Designing an antibody against a Fibrobacter DUF4314 protein

The surface this antibody covers, on a DUF4314 domain-containing protein from Fibrobacter, combines histidine-bearing strands, loops with exposed backbone, and a helical patch flanked by charged side chains.

Target sequence: MEQGKFKVGDRIRIVRMDGEPEYSGREGVIDHVSPAYEPLGILEQLHGTWGGLAVQPERDEIEIIQQGE

Starting antibody Fv: VH: EVQLEESGPELVKPGASVKISCKASGYNFTRHEINWLRQKPGQGLEWIGWVAVGSTDLNEKFKDKATLTADTSSSIVYMHLSSLTSDDNAVYFCTRFNQVTYEHYWGEGTLLTVSS VL: DILMTQTPLSLPVSLGDQASISCRSSQSLVDIDGDNLLEWYLQKPGQSPTLLIYKASNRASGVPDRFSGSGSGTDFTLKISRVEAEDLGVYYCFQSLQGPYTFGAGTKLEVK

Modelled complex:
């Protein structure tokens, strides 16, 4: 996964998230982007209208459906 | 089994600060948000904000009152409340919401009493 | 902020009665998928709230079918077909469409 290409307003689809199979196919709009969290090797975290959890592009399979402004 | 264990009741004096904890177990702590809610005596619920590892979102109403943090090594989230007054008397809940499965988990609540 | 207005604030009933609680939002709760992001909770005395209804009309796991939710957009209703003693407490509607997330003021269901 490419890091740094996601921004607030982008619409994404969660294709696969290990340990969270219920989120497969879930779509939403990014409303929060967090920088790297060094202690866990997380390069980027996304929160959005899919609700309830962080998407981690380096570990999850996601698609940008529509870039926001 | 998902569980959220809140710290015990707090009795504090006006002007002090307090740190309320919520220990999470039974799920991937680094993935999920934990929300904090306030319920004043005899009143409804207010959303304070959520915290996840390395990220947070805070209700603007609480920006000068609350700070939310998470400790991944212990799987504990914290809410720090500053400059306490009797207006802060409430039960404070931590929750894990899930907007896909709607399996929500709640802590037992932490009673905060600010008394002169 | 989305304002959630519940009516009535107090609802005295006899056991076995039907009860109806209204919740209005200051703006539409319909998300991009067409779902209404409106939940109903019951808080019994001394307990944490428990989820009854999600997405306006879906019963959460273990919730009896005497509870039903309806409505869309800005106007929502929770109905209890035959109130039982275990149903007494305070009911809240809740929106999770956009932050800050907000609750109604609550409706206290109590024996008259």
């Amino acid at each position: 996964m490419e890091q740094g290409k996601f921004k607030v307003g982008d619409r994404i689809r969660i294709v696969r998230m290990d340990g969270e199979p219920e989120y497969s196919g879930r779509e939403g709009v990014i409303d929060h982007v967090s920088p790297a969290y060094e202690p866990l090797g997380i390069l980027e975290q996304l929160h959005g209208t899919w609700g309830g959890l962080a998407v981690q592009p380096e570990r999850d399979e996601i698609e940008i459906i529509q870039q926001g402004e | 089994e998902v569980q959220l264990e809140e710290s015990g009741p707090e009795l504090v004096k006006p002007g002090a600060s307090v740190k309320i904890s919520c220990k999470a177990s039974g799920y991937n702590f680094t993935r999920h948000e934990i929300n904090w809610l306030r319920q004043k005596p005899g009143q409804g619920l207010e959303w304070i904000g959520w915290v996840a590892v390395g990220s947070t979102d805070l209700n603007e109403k609480f920006k000068d009152k609350a700070t939310l943090t998470a400790d991944t090594s212990s799987s504990i989230v914290y809410m720090h409340l500053s400059s306490l007054t009797s207006d802060d008397n409430a039960v404070y809940f931590c929750t894990r919401f899930n907007q896909v499965t709607y399996e929500h988990y709640w802590g037992e609540g932490t009673l905060l009493t600010v008394s002169s | 902020d989305i304002l959630m207005t519940q009516t009535p604030l107090s609802l005295p009933v006899s056991l076995g009665d039907q009860a109806s609680i209204s919740c209005r939002s200051s703006q539409s709760l319909v998300d991009i998928d067409g779902d209404n992001l409106l939940e109903w909770y019951l808080q019994k005395p001394g307990q944490s709230p428990t989820l009854l209804i999600y997405k306006a009309s879906n019963r959460a796991s273990g919730v009896p079918d005497r509870f039903s939710g309806s409505g869309s957009g800005t106007d929502f209703t929770l109905k209890i077909s035959r109130v039982e003693a275990e149903d007494l407490g305070v009911y809240y509607c809740f929106q999770s469409l956009q932050g800050p997330y907000t609750f109604g003021a609550g409706t206290k269901l109590e024996v008259k």

All structures and binding effects here come from prediction, not measurement. Binder residues are marked HC (heavy chain) or LC (light chain), and unmarked residues are the target's. Numbering runs sequentially along each chain. Each variant is built on the incumbent, the best design so far.

Do HC S55T, F97I and V100P make a weaker binder? HC Ser55 hydrogen-bonds to His47, HC Phe97 grazes Gly52, and HC Val100 rests against Glu22, Tyr23 and Arg26.

Result: Not weaker, just about equivalent in prediction, so the starting design stays. The threonine packs against His47 and hydrogen-bonds to Ser34, while the isoleucine makes no lasting contact. Proline keeps valine's partners, suggesting that another compact nonpolar residue can serve there.

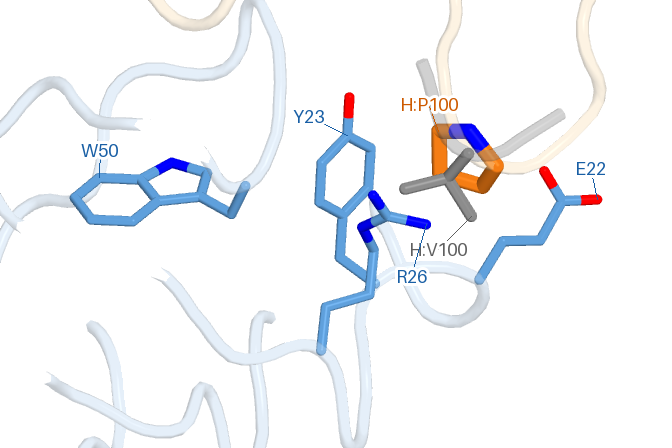
HC V100P beside Glu22, Tyr23 and Arg26, with the old side chain gray, the new one orange and target residues blue. Each close-up shows one of several predicted models, with close polar atoms joined by dashes; the text follows the consensus of the predictions, so the two can differ.

Should HC R31K, T56S and V100I be considered a gain-of-binding variant? HC Arg31 lies against Met17, Glu20 and Leu53, bonds to Ala54's backbone and forms a salt bridge with Asp60. HC Thr56 skims His32, and HC Val100 covers the helical patch.

Result: No, it loses predicted binding and is dropped. Serine and isoleucine keep their predecessors' contacts. Lysine preserves the salt bridge but leaves Glu20 and Leu53, which may contribute, though the previous variant tolerates losing that packing.

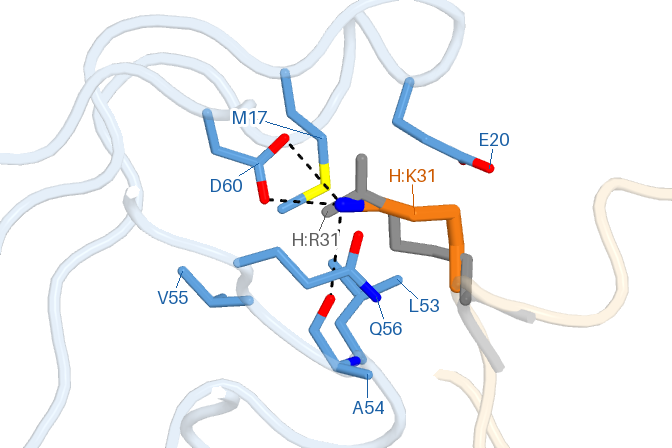
HC R31K with Met17, Glu20, Leu53, Ala54 and Asp60.

Do HC H32Y, HC G54N and LC D33N disrupt association? HC His32 hydrogen-bonds to Glu20 and touches Leu53, HC Gly54 brushes Ser34, Tyr37 and Gln45, and LC Asp33 sits near the likewise negative Glu27.

Result: No, predicted association is promoted, and this becomes the incumbent. Tyrosine keeps histidine's partners, HC Asn54 meets Tyr37 and bonds to Ala36's backbone, and LC Asn33 bonds to Glu27's backbone. Relieved repulsion and added hydrogen bonds plausibly help, but their shares cannot be separated.

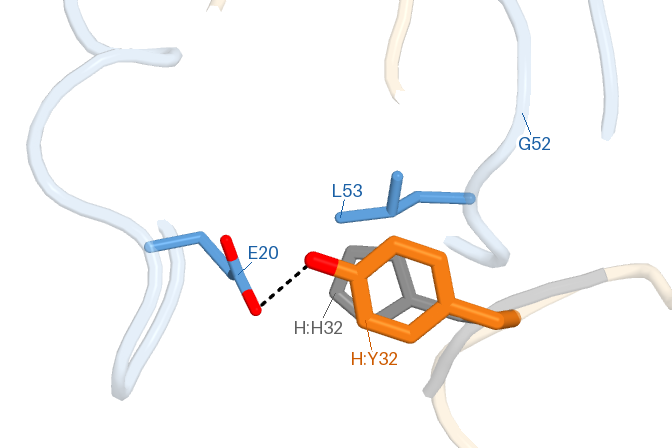
HC H32Y with Glu20, Gly52 and Leu53.

Might HC R31N, E33H and F97N weaken binding? HC Arg31 engages Met17, Asp18, Ala54 and Asp60, HC Glu33 bonds to His47 and Gly52, and HC Phe97 grazes Gly52 and Leu53.

Result: No, modelled binding is about equivalent, and the incumbent stays. HC Asn31 trades the salt bridge for a hydrogen bond to Arg59, HC His33 keeps glutamate's contacts, and HC Asn97 remains peripheral. The main-chain bonds to Ala54 and Gly52 survive, perhaps explaining the tolerance.

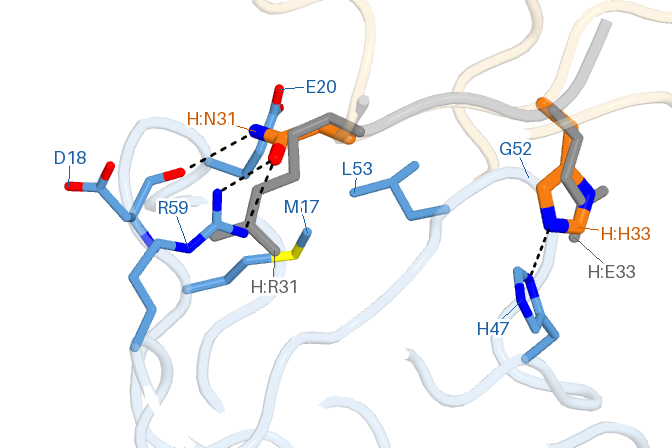
HC R31N and E33H with Met17, Asp18, His47, Gly52 and Arg59.

Do HC R31K, N54K and S55R bring a gain? HC Arg31 pairs with Asp60, HC Asn54 contacts Ala36 and Tyr37, and HC Ser55 bonds to Ser34 and His47.

Result: No, predicted binding falls sharply. HC Lys31 loses a bond to Asp18, HC Lys54 shifts to Ser34, and HC Arg55 finds a salt bridge with Asp31. HC Glu33 also lets go of His47, so the long side chains may unsettle their neighbors.

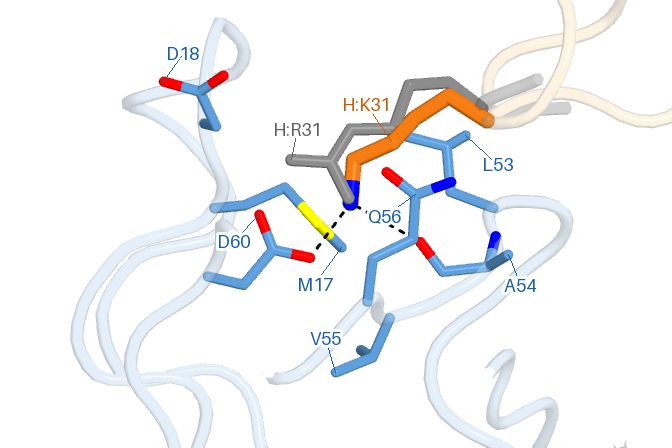
HC R31K with Met17, Asp18, Ala54 and Asp60.

Do HC T56A, HC Q99P and LC G99Y disrupt association? HC Thr56 bonds through its backbone to His32, HC Gln99 does so to Tyr23 while touching Gly51, and LC Gly99 has no regular partner.

Result: No, computed association improves, and all three are carried forward. Proline lies against Gly51 and Gly52, whose lack of side chains probably lets its ring approach closely. The alanine only skims His32 and the tyrosine Asp31, though either could contribute.

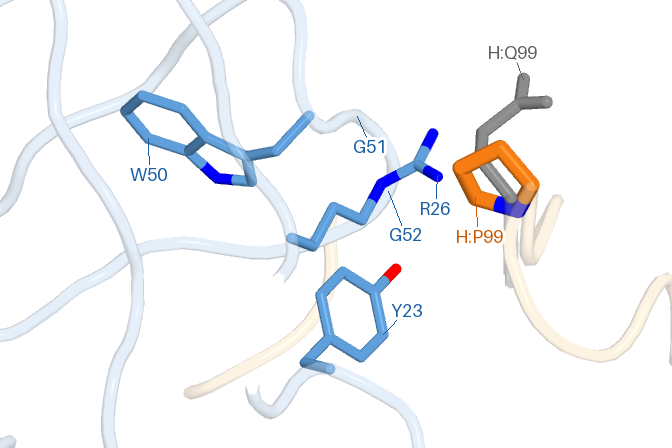
HC Q99P with Tyr23, Gly51 and Gly52.

Would HC W50Q, A56T and P99F make a weaker binder? HC Trp50 leans on His32 and His47, HC Ala56 grazes His32, and HC Pro99 covers Gly51 and Gly52.

Result: Yes, it is predicted to be much weaker. Neither glutamine nor threonine holds a contact, and phenylalanine keeps only Gly51. Lost packing at the histidines and a poorer fit at the glycines are both candidate causes.

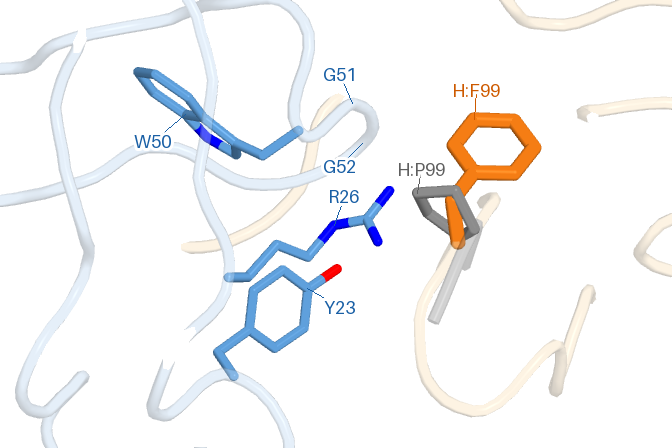
HC P99F with the target's Trp50, Gly51 and Gly52.

Should HC E33N, P99W and T101H count as a gain? HC Glu33 holds His47 and Gly52, HC Pro99 sits on the glycines, and HC Thr101 touches Glu22.

Result: No, modelled binding drops steeply. Asparagine keeps the hydrogen bonds without the packing, and tryptophan misses Gly52, although histidine adds a bond to Glu22. Again, a large aromatic may fit poorly in proline's place.

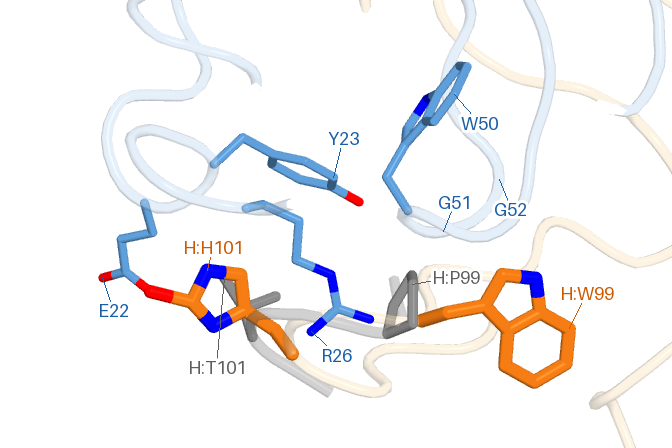
HC P99W and T101H with Glu22, Gly51 and Gly52.

Do HC N54G, LC I32L and LC L37M disturb association? HC Asn54 now touches Ser34 and bonds to Pro35's backbone, LC Ile32 brushes Arg11, and LC Leu37 has no stable contact.

Result: No, predicted association is essentially unaffected, and the incumbent stays. Glycine gives up the bond, leucine settles against Arg11, Glu27 and Gly28, and methionine just reaches Arg26. Losses and gains may cancel.

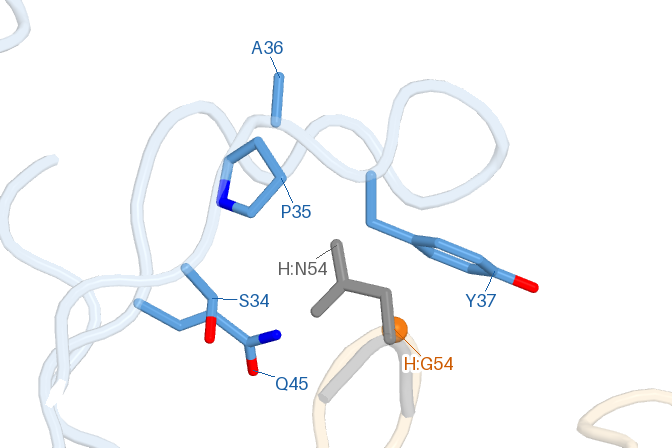
HC N54G with Ser34, Pro35 and Tyr37.

Might HC Y32F, W50F and V100T weaken binding? HC Tyr32 hydrogen-bonds to Glu20, HC Trp50 covers His32 and His47, and HC Val100 meets Glu22, Tyr23 and Arg26.

Result: Yes, computed binding is far weaker. All three keep their packing partners, but HC Phe32 lacks the hydroxyl that bonds to Glu20. That loss is a plausible cause, as is putting polar threonine where valine sat.

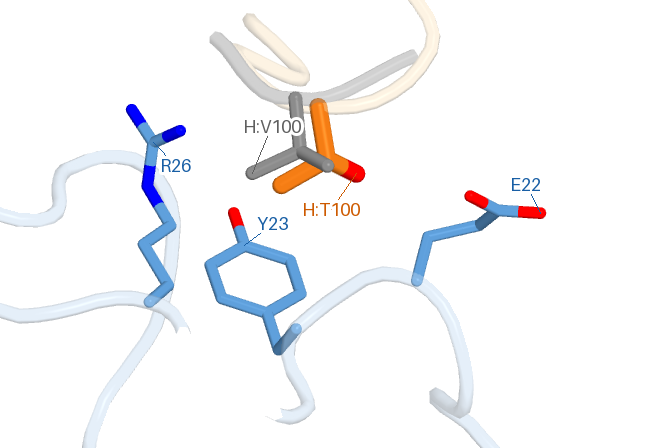
HC V100T with Glu22, Tyr23 and Arg26.

Do HC R31Y, Y32M and A52E make a gain-of-binding variant? HC Arg31 engages Met17, Leu53, Ala54 and Asp60, HC Tyr32 meets Glu20 and Leu53, and HC Ala52 grazes His47.

Result: No, the predicted loss is large. The antibody cannot be placed reliably on the target, so there are no contacts to explain it.

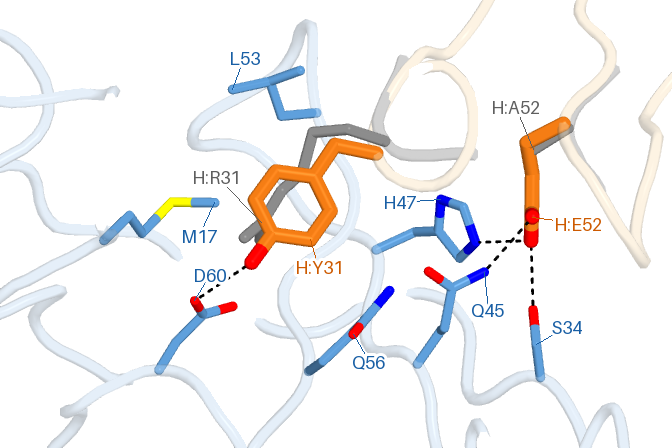
HC R31Y and A52E with Met17, His47, Leu53 and Asp60.

Do HC W50V, S55K and N98K disrupt association? HC Trp50 rests on His32 and His47, HC Ser55 bonds to Ser34, and HC Asn98 skims Tyr23.

Result: No, modelled association is about unchanged, and the incumbent stays. Valine leaves the histidines, but HC Lys55 now lies against both, and HC Lys98 forms a salt bridge with Glu20. These contacts may compensate for the missing tryptophan.

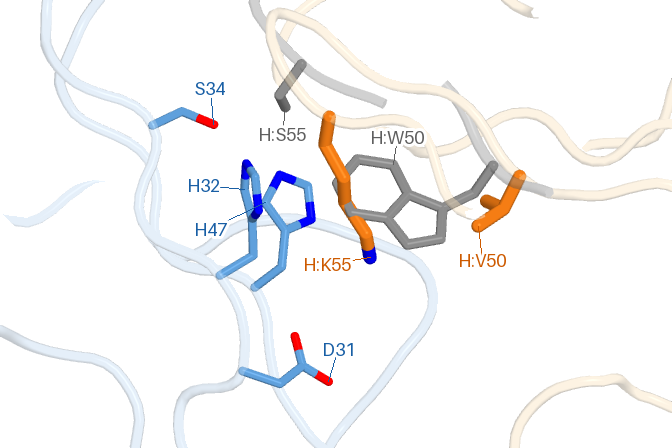
HC S55K and W50V with Asp31, His32, Ser34 and His47.

Would HC A52L, F97N and Y102G make a weaker binder? HC Ala52 hardly reaches His47, HC Phe97 brushes Gly52, and HC Tyr102 has no consistent partner.

Result: Not weaker but stronger in prediction, giving a new incumbent. Leucine presses against His47, while the other two positions remain peripheral. Elsewhere, HC Val53 regains Tyr37 and HC Asn54 regains Ala36. Filling space beside His47 is a likely benefit, though no variant isolates it.

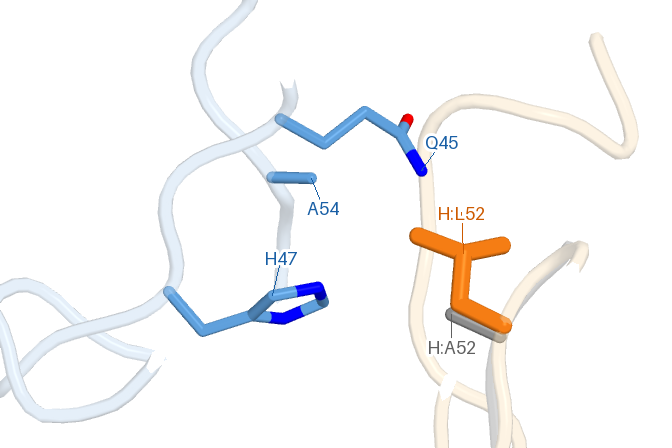
HC A52L with Gln45, His47 and Ala54.

Should HC W50N, HC A56W and LC Y99R be considered a gain? HC Trp50 covers both histidines, HC Ala56 grazes His32, and LC Tyr99 now rests on Asp31.

Result: No, predicted binding suffers heavily. Asparagine leaves the histidines, the new tryptophan only skims His32, and arginine forms no salt bridge with Asp31. HC Glu33 also loses its main-chain bond to Gly52. Here the lost packing apparently goes uncompensated.

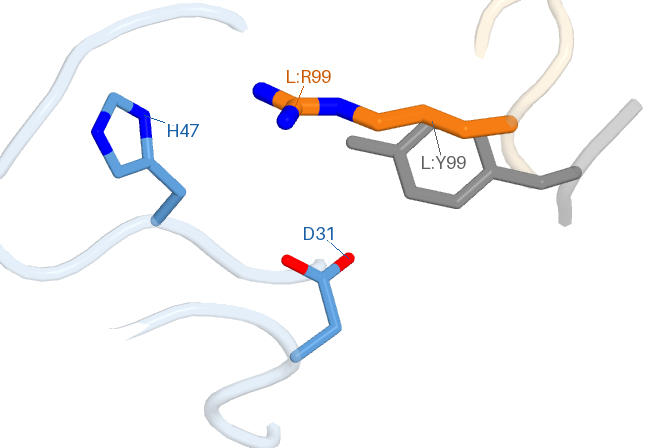
LC Y99R with Asp31 and His47.

Do HC Y32Q, L52Y and T101S disrupt association? HC Tyr32 holds Glu20 and Leu53, HC Leu52 meets His47, and HC Thr101 touches Glu22.

Result: Yes, computed association is severely disrupted. The new tyrosine adds a bond to Gln45, but glutamine abandons Glu20 and serine scarcely reaches Glu22. Those losses, with that of HC Glu33's bond to Gly52, probably outweigh the addition.

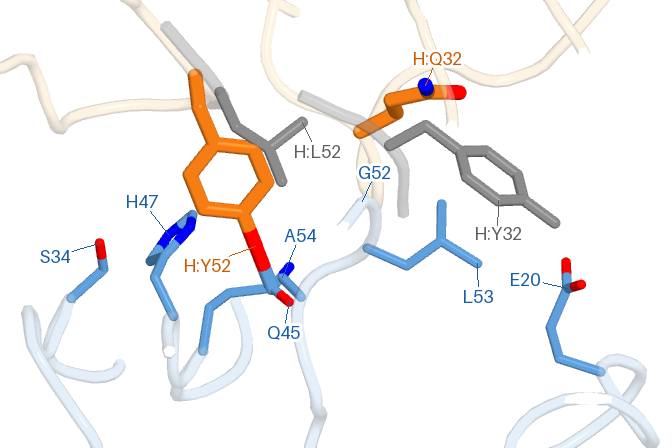
HC L52Y and Y32Q with Glu20, Gln45, His47 and Leu53.

Might HC N54Y, HC A56H and LC I32H weaken binding? HC Asn54 bonds to the backbone of Pro35 and Ala36, HC Ala56 brushes His32, and LC Ile32 lies on Arg11, Glu27 and Gly28.

Result: Yes, binding is expected to be much weaker. Tyrosine exchanges those bonds for packing against Tyr37, Leu40 and Ile42, HC His56 stays marginal, and LC His32 adds Val29. HC Arg31 loses Met17, Leu53 and its main-chain bond to Ala54, suggesting that added bulk shifts the antibody.

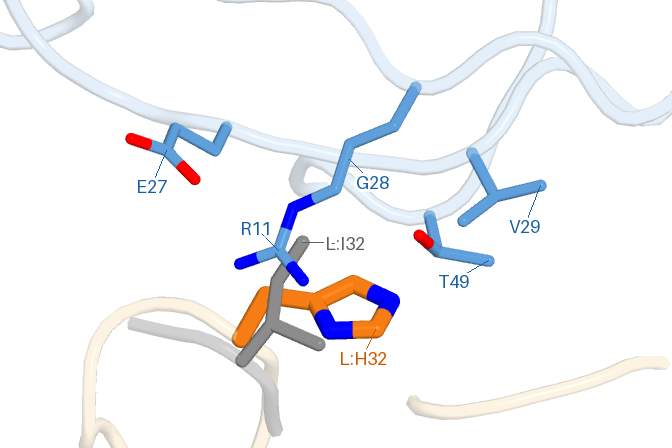
LC I32H with Arg11, Glu27, Gly28 and Val29.

Do HC V100L, LC D31Q and LC D35Y bring a gain? HC Val100 meets Glu22, Tyr23 and Arg26, while LC Asp31 and LC Asp35 each form a salt bridge with Arg26.

Result: No, predicted binding falls greatly. Leucine loses Glu22, glutamine bonds to Glu27's backbone, and tyrosine merely leans on Arg26. Removing that arginine's charge partners is probably costly, although the leucine may share the blame.

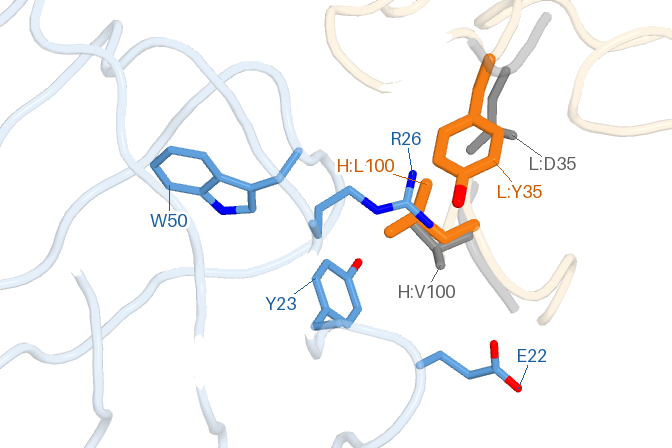
HC V100L and LC D35Y with Glu22, Tyr23 and Arg26.

The best design overall carries HC H32Y, A52L, G54N, T56A, F97N, Q99P and Y102G, with LC D33N and G99Y. It is predicted to bind far better than the start, and its interface is modelled with confidence.

Final sequence: VH: EVQLEESGPELVKPGASVKISCKASGYNFTRYEINWLRQKPGQGLEWIGWVLVNSADLNEKFKDKATLTADTSSSIVYMHLSSLTSDDNAVYFCTRNNPVTGEHYWGEGTLLTVSS VL: DILMTQTPLSLPVSLGDQASISCRSSQSLVDINGDNLLEWYLQKPGQSPTLLIYKASNRASGVPDRFSGSGSGTDFTLKISRVEAEDLGVYYCFQSLQYPYTFGAGTKLEVK

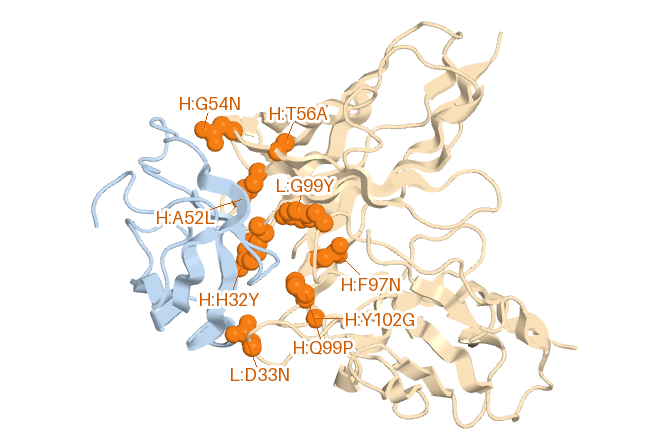
The final complex, with the target pale blue, the binder pale orange and side chains that differ from the start as orange spheres.

What, then, does this target want? Because mutations come in groups, each preference is an inference. The predictions favor main-chain bonds from HC 31 and HC 33 to Ala54 and Gly52, with HC Arg31 facing Asp60 and HC Tyr32 donating a hydrogen bond to Glu20. They favor nonpolar packing around His47 from HC Trp50 and HC Leu52, a small amide at HC 54 for the Pro35 loop, and compact HC Pro99 and HC Val100 against the glycines and helical patch. On the light chain, they favor acids at LC 31 and LC 35 beside Arg26, but a neutral amide at LC 33 beside Glu27.

They disfavor variants with large aromatics at HC 99, bulky residues at HC 54, no hydrogen bond from HC 32 to Glu20, or histidine packing removed without replacement.